# Mutating a nanobody against an archaeal GIY-YIG domain protein

The target is a GIY-YIG domain-containing protein from Archaeoglobales, possibly a single domain of it: MVKGRSYILVLKLDRESIVEVGALGKIVFKPGYYLYVGSAKVGVSRICRHFRREKKLKWHIDYLSVVAEPLHAYLFHREECDVAAMLAERFECIPRFGCSDCLCRSHLFYSAKLPTFHAPILRPEDCR

The starting binder is a nanobody (VHH), numbered sequentially rather than by an antibody scheme: QVQLQESGGGLVQPGGSLRLSCAASGSISSFHYMGWYRQPPGKQREWVATIFNEGIRIYADSVKGRFAISRDNAKNTVYLQMNDLKPEDTAVYYCNAYRLSELSWGQGTQVTVSS

Modelled complex:
Amino acid sequence: MVKGRSYILVLKLDRESIVEVGALGKIVFKPGYYLYVGSAKVGVSRICRHFRREKKLKWHIDYLSVVAEPLHAYLFHREECDVAAMLAERFECIPRFGCSDCLCRSHLFYSAKLPTFHAPILRPEDCR
Amino acid sequence: QVQLQESGGGLVQPGGSLRLSCAASGSISSFHYMGWYRQPPGKQREWVATIFNEGIRIYADSVKGRFAISRDNAKNTVYLQMNDLKPEDTAVYYCNAYRLSELSWGQGTQVTVSS
Repeated sequence: MVKGRSYILVLKLDRESIVEVGALGKIVFKPGYYLYVGSAKVGVSRICRHFRREKKLKWHIDYLSVVAEPLHAYLFHREECDVAAMLAERFECIPRFGCSDCLCRSHLFYSAKLPTFHAPILRPEDCR
Repeated sequence: QVQLQESGGGLVQPGGSLRLSCAASGSISSFHYMGWYRQPPGKQREWVATIFNEGIRIYADSVKGRFAISRDNAKNTVYLQMNDLKPEDTAVYYCNAYRLSELSWGQGTQVTVSS
């Protein structure tokens, strides 16, 4: 569990999708990989929630995960917005996604290729 | 500050086994997680395994299936069982622990896998 820390959830989208993301409205997502930055304050089981398809649609990421497959999550000993700032240096963002509680421009990023990081990896099978 | 003390390192032949221990100065049930890293000669420290307070355990691909992390809350100790050891596993092994927004490290224990 990475309480009070952050994670990057990597999702794969095989086909262009139009997704209604709560109050953000309809967003067109191109195929590729998406990197979502989240908080691990409540524990690693909350990260594991993303690997299940049967869940309530509460956060912006929940709407995207209906069509995109969650692959794994990288764990960091860093603040959420610091990780988002790091990703913003390398990846194009989806503006205002997942950042209602902070001043970051976005917590969701796009990559055409599968990104990797030098950090502990949580995979779906670890959550069973 | 939590203090961590590793033990159990040594010299072992390829294919052999070792069990590393990491004793903590406080109750490990209060940690969010504990884990093991290693630093091979001339290389950067790399992640090996982590055990979360919830019991979930994760491993680097290079050790998955050969190493097992576990803990004994009564002894305030985390273990790393290392089986089928290879020369590439030679490194100084460090225990770490995360608690109260602080990451603590042990001093390390040498593991050498050599014929």

All structures and effects on binding described here come from a prediction model, not from laboratory measurement.

1. If Ile58→Ser goes ahead in CDR2, the baseline, for now the starting design, is predicted to remain by far the better binder. Ile58 packs against the target's Leu122 and Asp126. Serine gives up both contacts and instead hydrogen-bonds to the backbone of the target's Ile121. New polar contacts appear elsewhere, including a salt bridge from the binder's Lys64 to the target's Glu125, but they apparently cannot make up for the lost hydrophobic packing. Ile58 stays.

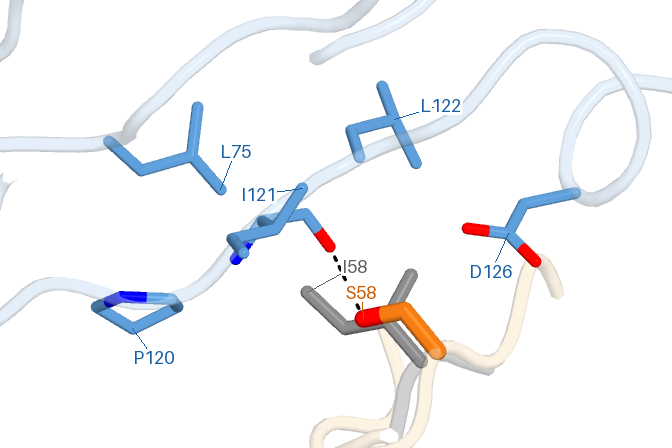
Ile58→Ser near the target's Ile121, Leu122 and Asp126, with the old side chain gray, the new one orange and target residues blue. Only one of the repeated predictions is pictured each time, with dashes for its possible hydrogen bonds; the description keeps to bonds found in a majority of the models.

2. Glu54→Asp in CDR2, together with Tyr98→Pro in CDR3, is predicted to weaken binding greatly. In the baseline, Glu54 hydrogen-bonds to the backbone of the target's Val44, while Tyr98 bonds to the backbone of its Lys3 and rests against its Arg5 and His77. The model cannot place the variant reliably, so there are no new contacts to read. Aspartate has a shorter reach, and proline removes the aromatic ring and constrains the backbone. Either could be responsible, and both are dropped.

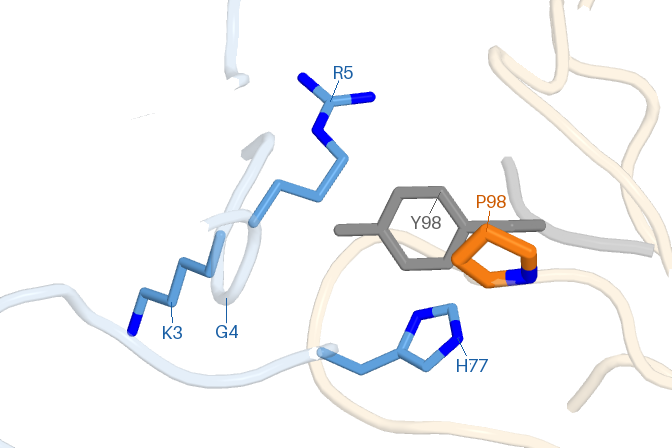
Tyr98→Pro beside the target's Lys3, Gly4, Arg5 and His77.

3. Provided Ser101→Asp is present in CDR3, the binder's hold on the target is expected to tighten. Serine makes no lasting contact, and aspartate only grazes the target's Val2 and Lys3. A negative charge may suit this end of the target, which carries Lys3 and Arg5, but such faint contacts do not establish the reason. The Asp101 design becomes the baseline.

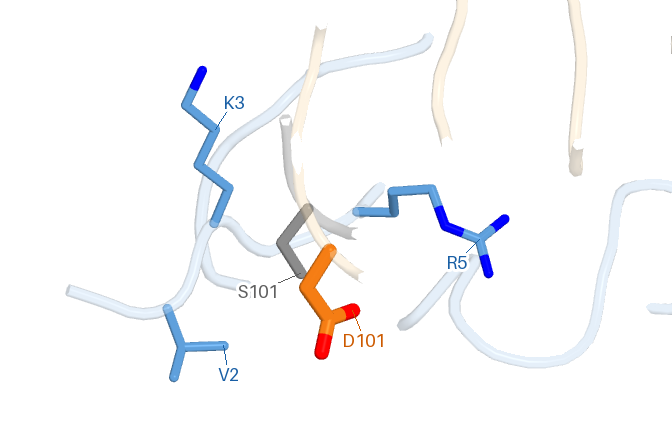
Ser101→Asp near the target's Val2, Lys3 and Arg5.

4. Should the binder carry Glu102→Val in CDR3, its predicted affinity will hold roughly steady. Glutamate just brushes the target's Lys3, and valine has no consistent partner. A charge at the rim of an interface, probably surrounded by water, can contribute little even with an opposite charge nearby. The baseline keeps Glu102.

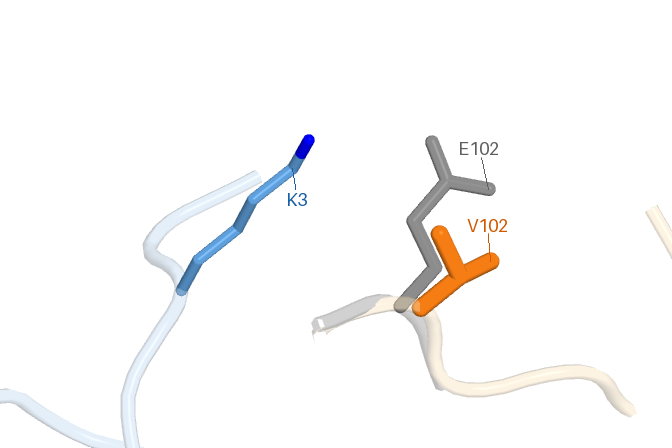
Glu102→Val near the target's Lys3.

5. If Ile58→Arg goes ahead in CDR2, the variant is predicted to fall far behind the baseline. No dependable binding arrangement emerges to replace the one in which isoleucine sits against the target's Leu122 and Asp126. Arginine could in principle pair with that aspartate, but it is long, charged and costly to bury. With serine also faring badly, the position appears to need a compact hydrophobic side chain, and Ile58 is retained.

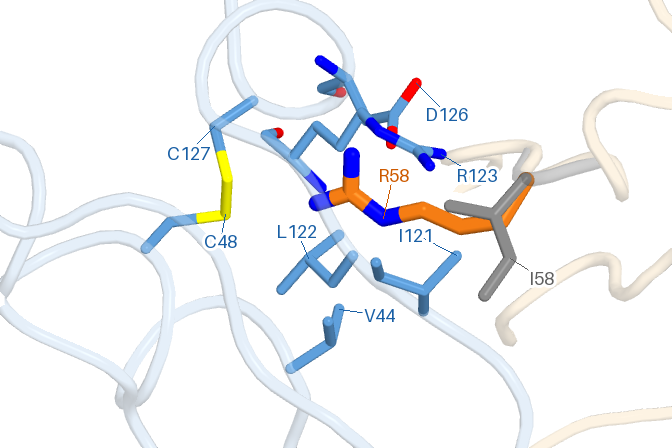
Ile58→Arg, superimposed on the baseline's pose, among the target's Val44, Leu122, Arg123 and Asp126.

6. His32→Phe in CDR1, combined with Ile56→Thr in CDR2, weakens predicted binding. Phenylalanine keeps histidine's packing on the target's Arg5 and also reaches its Gly43. Ile56 lies firmly against the target's Val44 and Asp126, whereas the smaller, more polar threonine only skims these and Leu122. The binder's Glu54 also loses its hydrogen bond to the Val44 backbone. A looser CDR2 is a plausible cause, though the two mutations cannot be separated, and neither is kept.

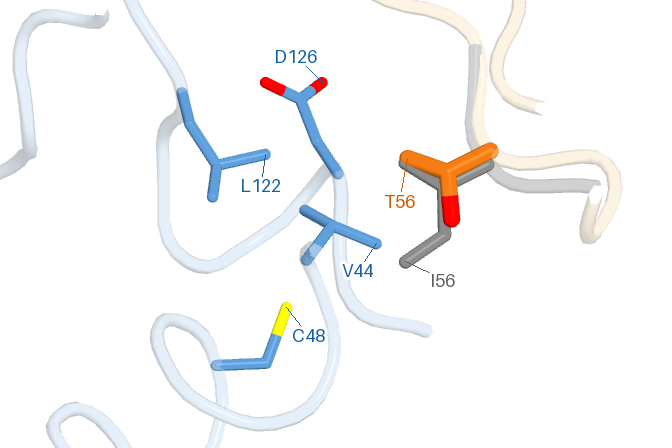
Ile56→Thr beside the target's Val44, Cys48, Leu122 and Asp126.

7. With Arg57→Lys present in CDR2, the binder's hold is expected to stay about the same. Both side chains are long and positive, and both make only glancing contact with the target's Asp126. Although it lies between two interface isoleucines, this position seems peripheral and tolerates a conservative swap. Arg57 remains.

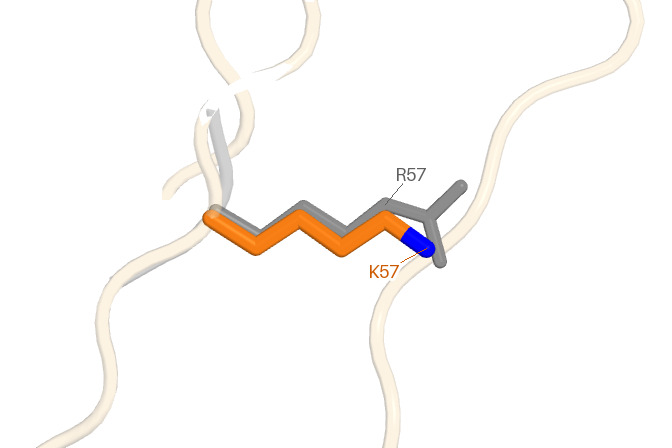
Arg57→Lys, with no target residue close enough to be drawn.

8. Should the binder carry Phe52→Leu and Ile56→Thr, both in CDR2, its computed affinity will fall sharply. Leucine still meets the target's Val44 and Leu75, as phenylalanine does, but offers less surface. Threonine retains only a light touch on the target's Asp126, and the binder's Ile58 comes away from the target's Leu122. The binder's His32, Trp47 and Tyr98 pick up contacts, to no overall benefit. Shrinking two neighbors in one hydrophobic patch probably undermines its fit, though the share of each is unknown. Both mutations are discarded.

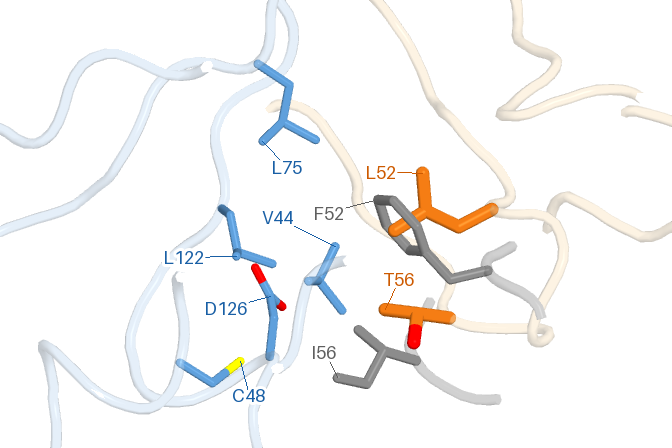
Phe52→Leu and Ile56→Thr facing the target's Val44, Leu75, Leu122 and Asp126.

9. If Tyr33→Glu in CDR1 and Tyr98→Phe in CDR3 go ahead, the baseline is predicted to be outperformed. Tyr33 packs on and hydrogen-bonds to the target's His77. Glutamate keeps a hydrogen bond to that histidine and adds a salt bridge to the target's Arg5. Tyr98 leans on Arg5 in this baseline, while phenylalanine, the same ring without the hydroxyl, spreads across the target's Gly4, Arg5 and His77.

The rest of the interface adjusts too. The binder's Glu54 and Asp101 gain hydrogen bonds to the backbone of the target's Ser45 and Gly4, respectively. Its His32 meets the target's Val42, while its Trp47 leaves the target's Ile121. An acid and an aromatic ring plausibly complement the charge and flat face of Arg5, but the credit belongs to the pair. Both enter the baseline.

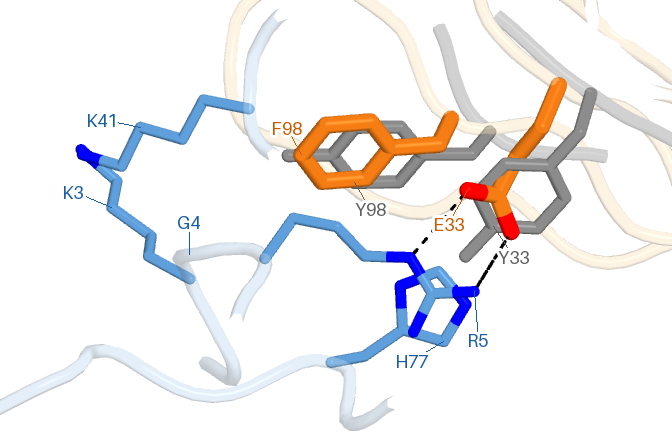
Tyr33→Glu and Tyr98→Phe around the target's Gly4, Arg5 and His77.

10. Phe31→Ile and Met34→Val, both in CDR1, leave predicted binding essentially unchanged. Neither position engages the target steadily before or after, and both stay hydrophobic. The binder's His32 loses its packing on the target's Val42, which suggests that this contact matters little. The baseline stands.

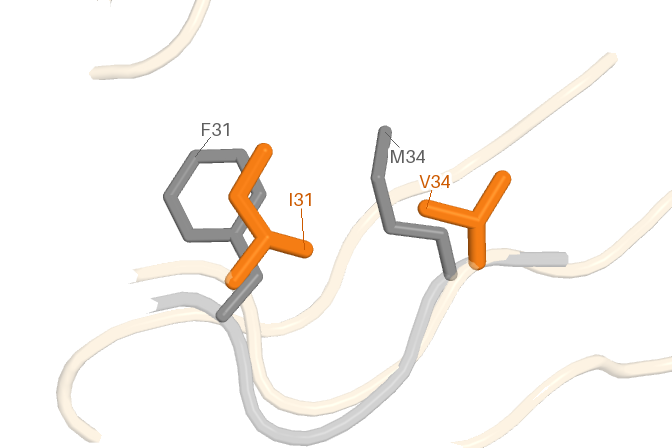
Phe31→Ile and Met34→Val, with no target residue near enough to be shown.

11. Provided Ser30→Asp in CDR1 and Glu102→Val in CDR3 are present, the modelled hold on the target stays much as it is. Position 30 has no stable partner as either serine or aspartate. Glu102 now rests on the target's Met1, and valine only brushes Met1 and Val2. As in step 4, the glutamate seems dispensable, perhaps because chain ends are often mobile and offer little to grip. Neither mutation is carried forward.

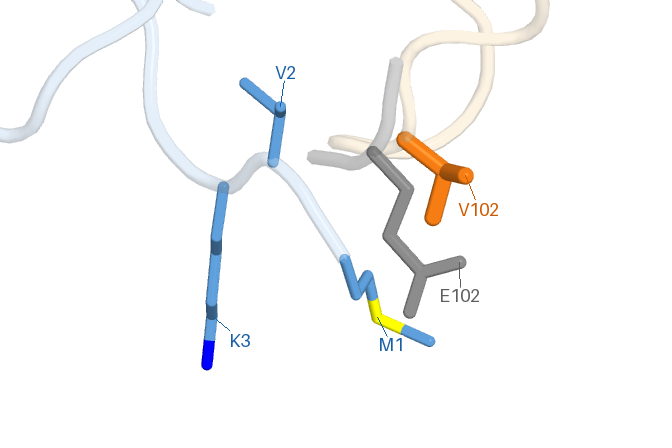
Glu102→Val near the target's Met1, Val2 and Lys3.

12. Should the binder carry Phe52→Leu and Glu54→Ala in CDR2, plus Asp101→Asn in CDR3, its predicted affinity will drop steeply. The model finds no convincing placement, so only the baseline's contacts can guide interpretation. Leucine shrinks the side chain that covers the target's Val44 and Leu75. Alanine cannot make the side-chain hydrogen bonds of Glu54 to the backbone of the target's Val44 and Ser45. Asparagine lacks the charge with which Asp101 now pairs with the target's Lys41. No single mutation can be blamed, and all three are set aside.

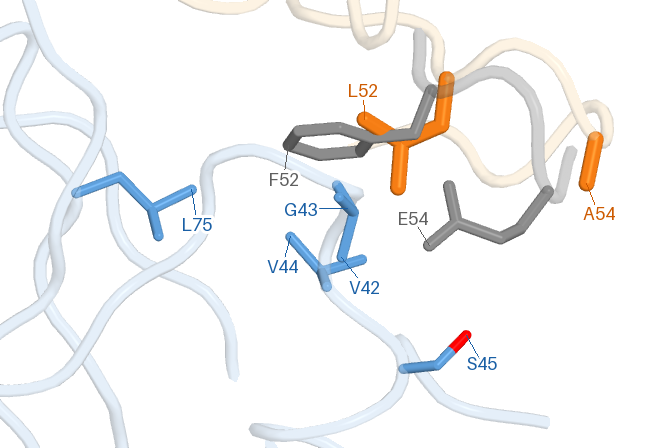
Phe52→Leu and Glu54→Ala, overlaid on the baseline's pose, by the target's Gly43, Val44, Ser45 and Leu75.

13. If Ile56→Arg in CDR2 and Asp101→Gln in CDR3 go ahead, the baseline is expected to be much the stronger binder. Again the variant's position on the target is uncertain. Arginine puts a long, charged side chain where isoleucine packs on the target's Asp126. Glutamine is neutral and longer than Asp101, which pairs with the target's Lys41 and bonds to its Gly4 backbone. The result echoes those for Thr56 and Arg58, suggesting that this face of CDR2 prefers hydrophobic residues, but glutamine may contribute. Neither is adopted.

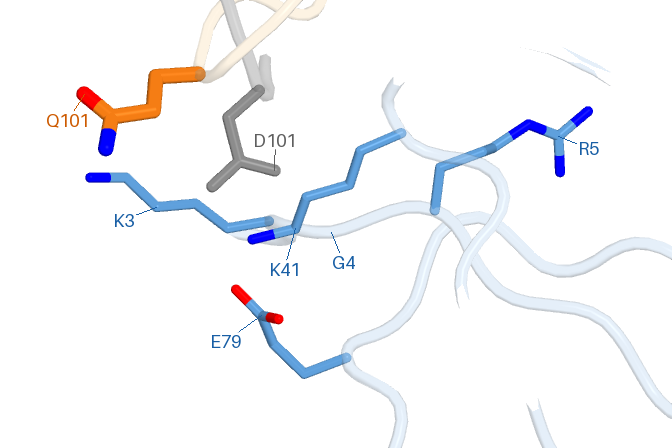
Asp101→Gln, laid onto the baseline's pose, near the target's Gly4, Lys41 and Glu79.

14. Glu54→Met in CDR2 is predicted to weaken binding. Glutamate packs on the target's Gly43 and hydrogen-bonds to the backbone of Val44 and Ser45, where a helix begins. Methionine merely lies against Ser45, and the binder's Asp101 also loses its packing on the target's Lys41. Exposed backbone NH groups at the start of a helix welcome a carboxylate, so similar length without that group is probably not enough. This fits the earlier variants too, since alanine has no acceptor and aspartate may fall short. Glu54 is kept.

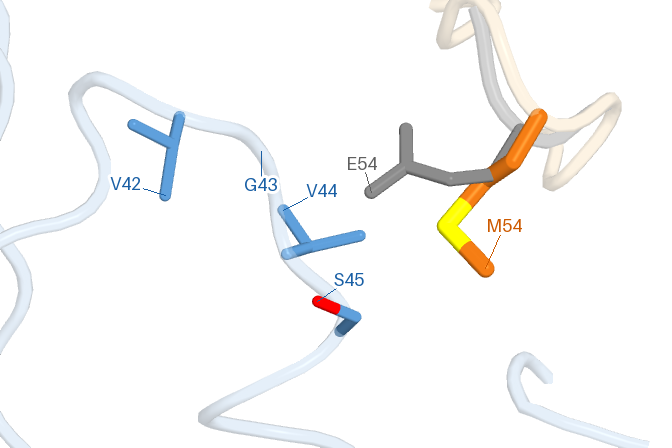
Glu54→Met against the target's Val42, Gly43, Val44 and Ser45.

15. Provided Arg99→Val, Asp101→Ser and Glu102→Val are all present in CDR3, the binder's hold is predicted to tighten. Position 99 makes no steady contact either way, and Val102 trades glutamate's packing on the target's Met1 for a light touch on Met1 and Val2. Restoring serine at 101 gives up the salt bridge to the target's Lys41 and the bond to its Gly4, but also removes a negative charge near its Glu79. Ser101 instead forms a backbone-to-backbone hydrogen bond with the target's Lys3.

The binder's Phe98 and Leu103 now pack on Lys3 as well, while Phe98 leaves the target's Gly4 and His32 leaves its Val42. The less charged loop seems to settle differently along the target's N-terminus, so the benefit of Asp101 in step 3 apparently depends on its surroundings. Val102 alone was neutral earlier, and no mutation can be singled out here. All three are carried forward.

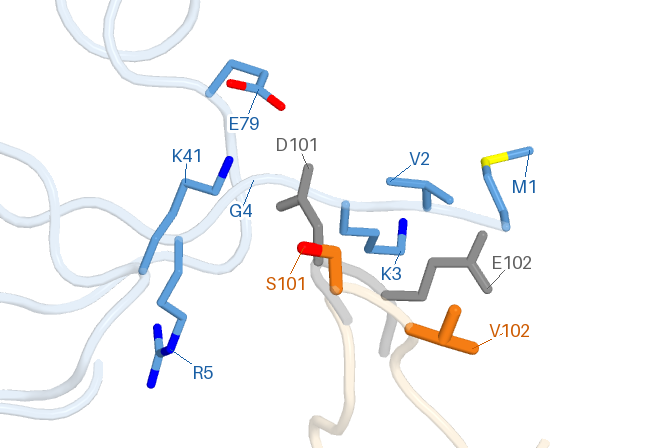
Asp101→Ser and Glu102→Val near the target's Met1, Val2, Lys3, Lys41 and Glu79.

The design from step 15 is the best overall, with a confidently modelled interface and far better predicted binding than the start. It carries Tyr33→Glu, Tyr98→Phe, Arg99→Val and Glu102→Val, with position 101 back at serine.

Its sequence is: QVQLQESGGGLVQPGGSLRLSCAASGSISSFHEMGWYRQPPGKQREWVATIFNEGIRIYADSVKGRFAISRDNAKNTVYLQMNDLKPEDTAVYYCNAFVLSVLSWGQGTQVTVSS

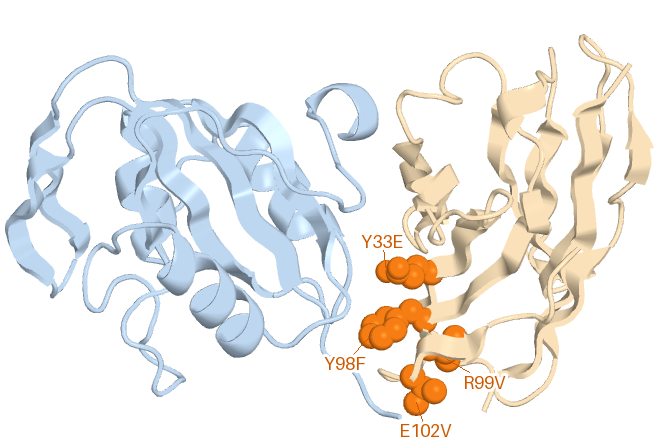
The final complex, with the target pale blue, the binder pale orange and side chains that differ from the start as orange spheres.

Against this target, the predictions favor a hydrophobic CDR2 face: Phe52 on the target's Val44 and Leu75, Ile56 on its Val44 and Asp126, and Ile58 on its Leu122 and Asp126. Beside these, they favor a long acidic side chain, Glu54, bonding to the backbone of the target's Val44 and Ser45. Around the target's Lys3, Arg5 and His77, the preferred combination is an acid at binder position 33 and an aromatic ring at 98, supported by Leu103 and the backbone of residue 101. In the framework, Trp47 packs on the target's Pro120 and Asp61 pairs with its Arg123, though neither was varied.

The predictions argue against polar or charged replacements for Ile58 and against losing the carboxylate of Glu54. They also disfavor Leu52, Asp54, Thr56, Arg56 and Pro98, although these appear only alongside other mutations. Binder positions 30, 31, 34, 57 and 102 tolerate the changes tried, and position 101 is best judged together with the rest of its loop.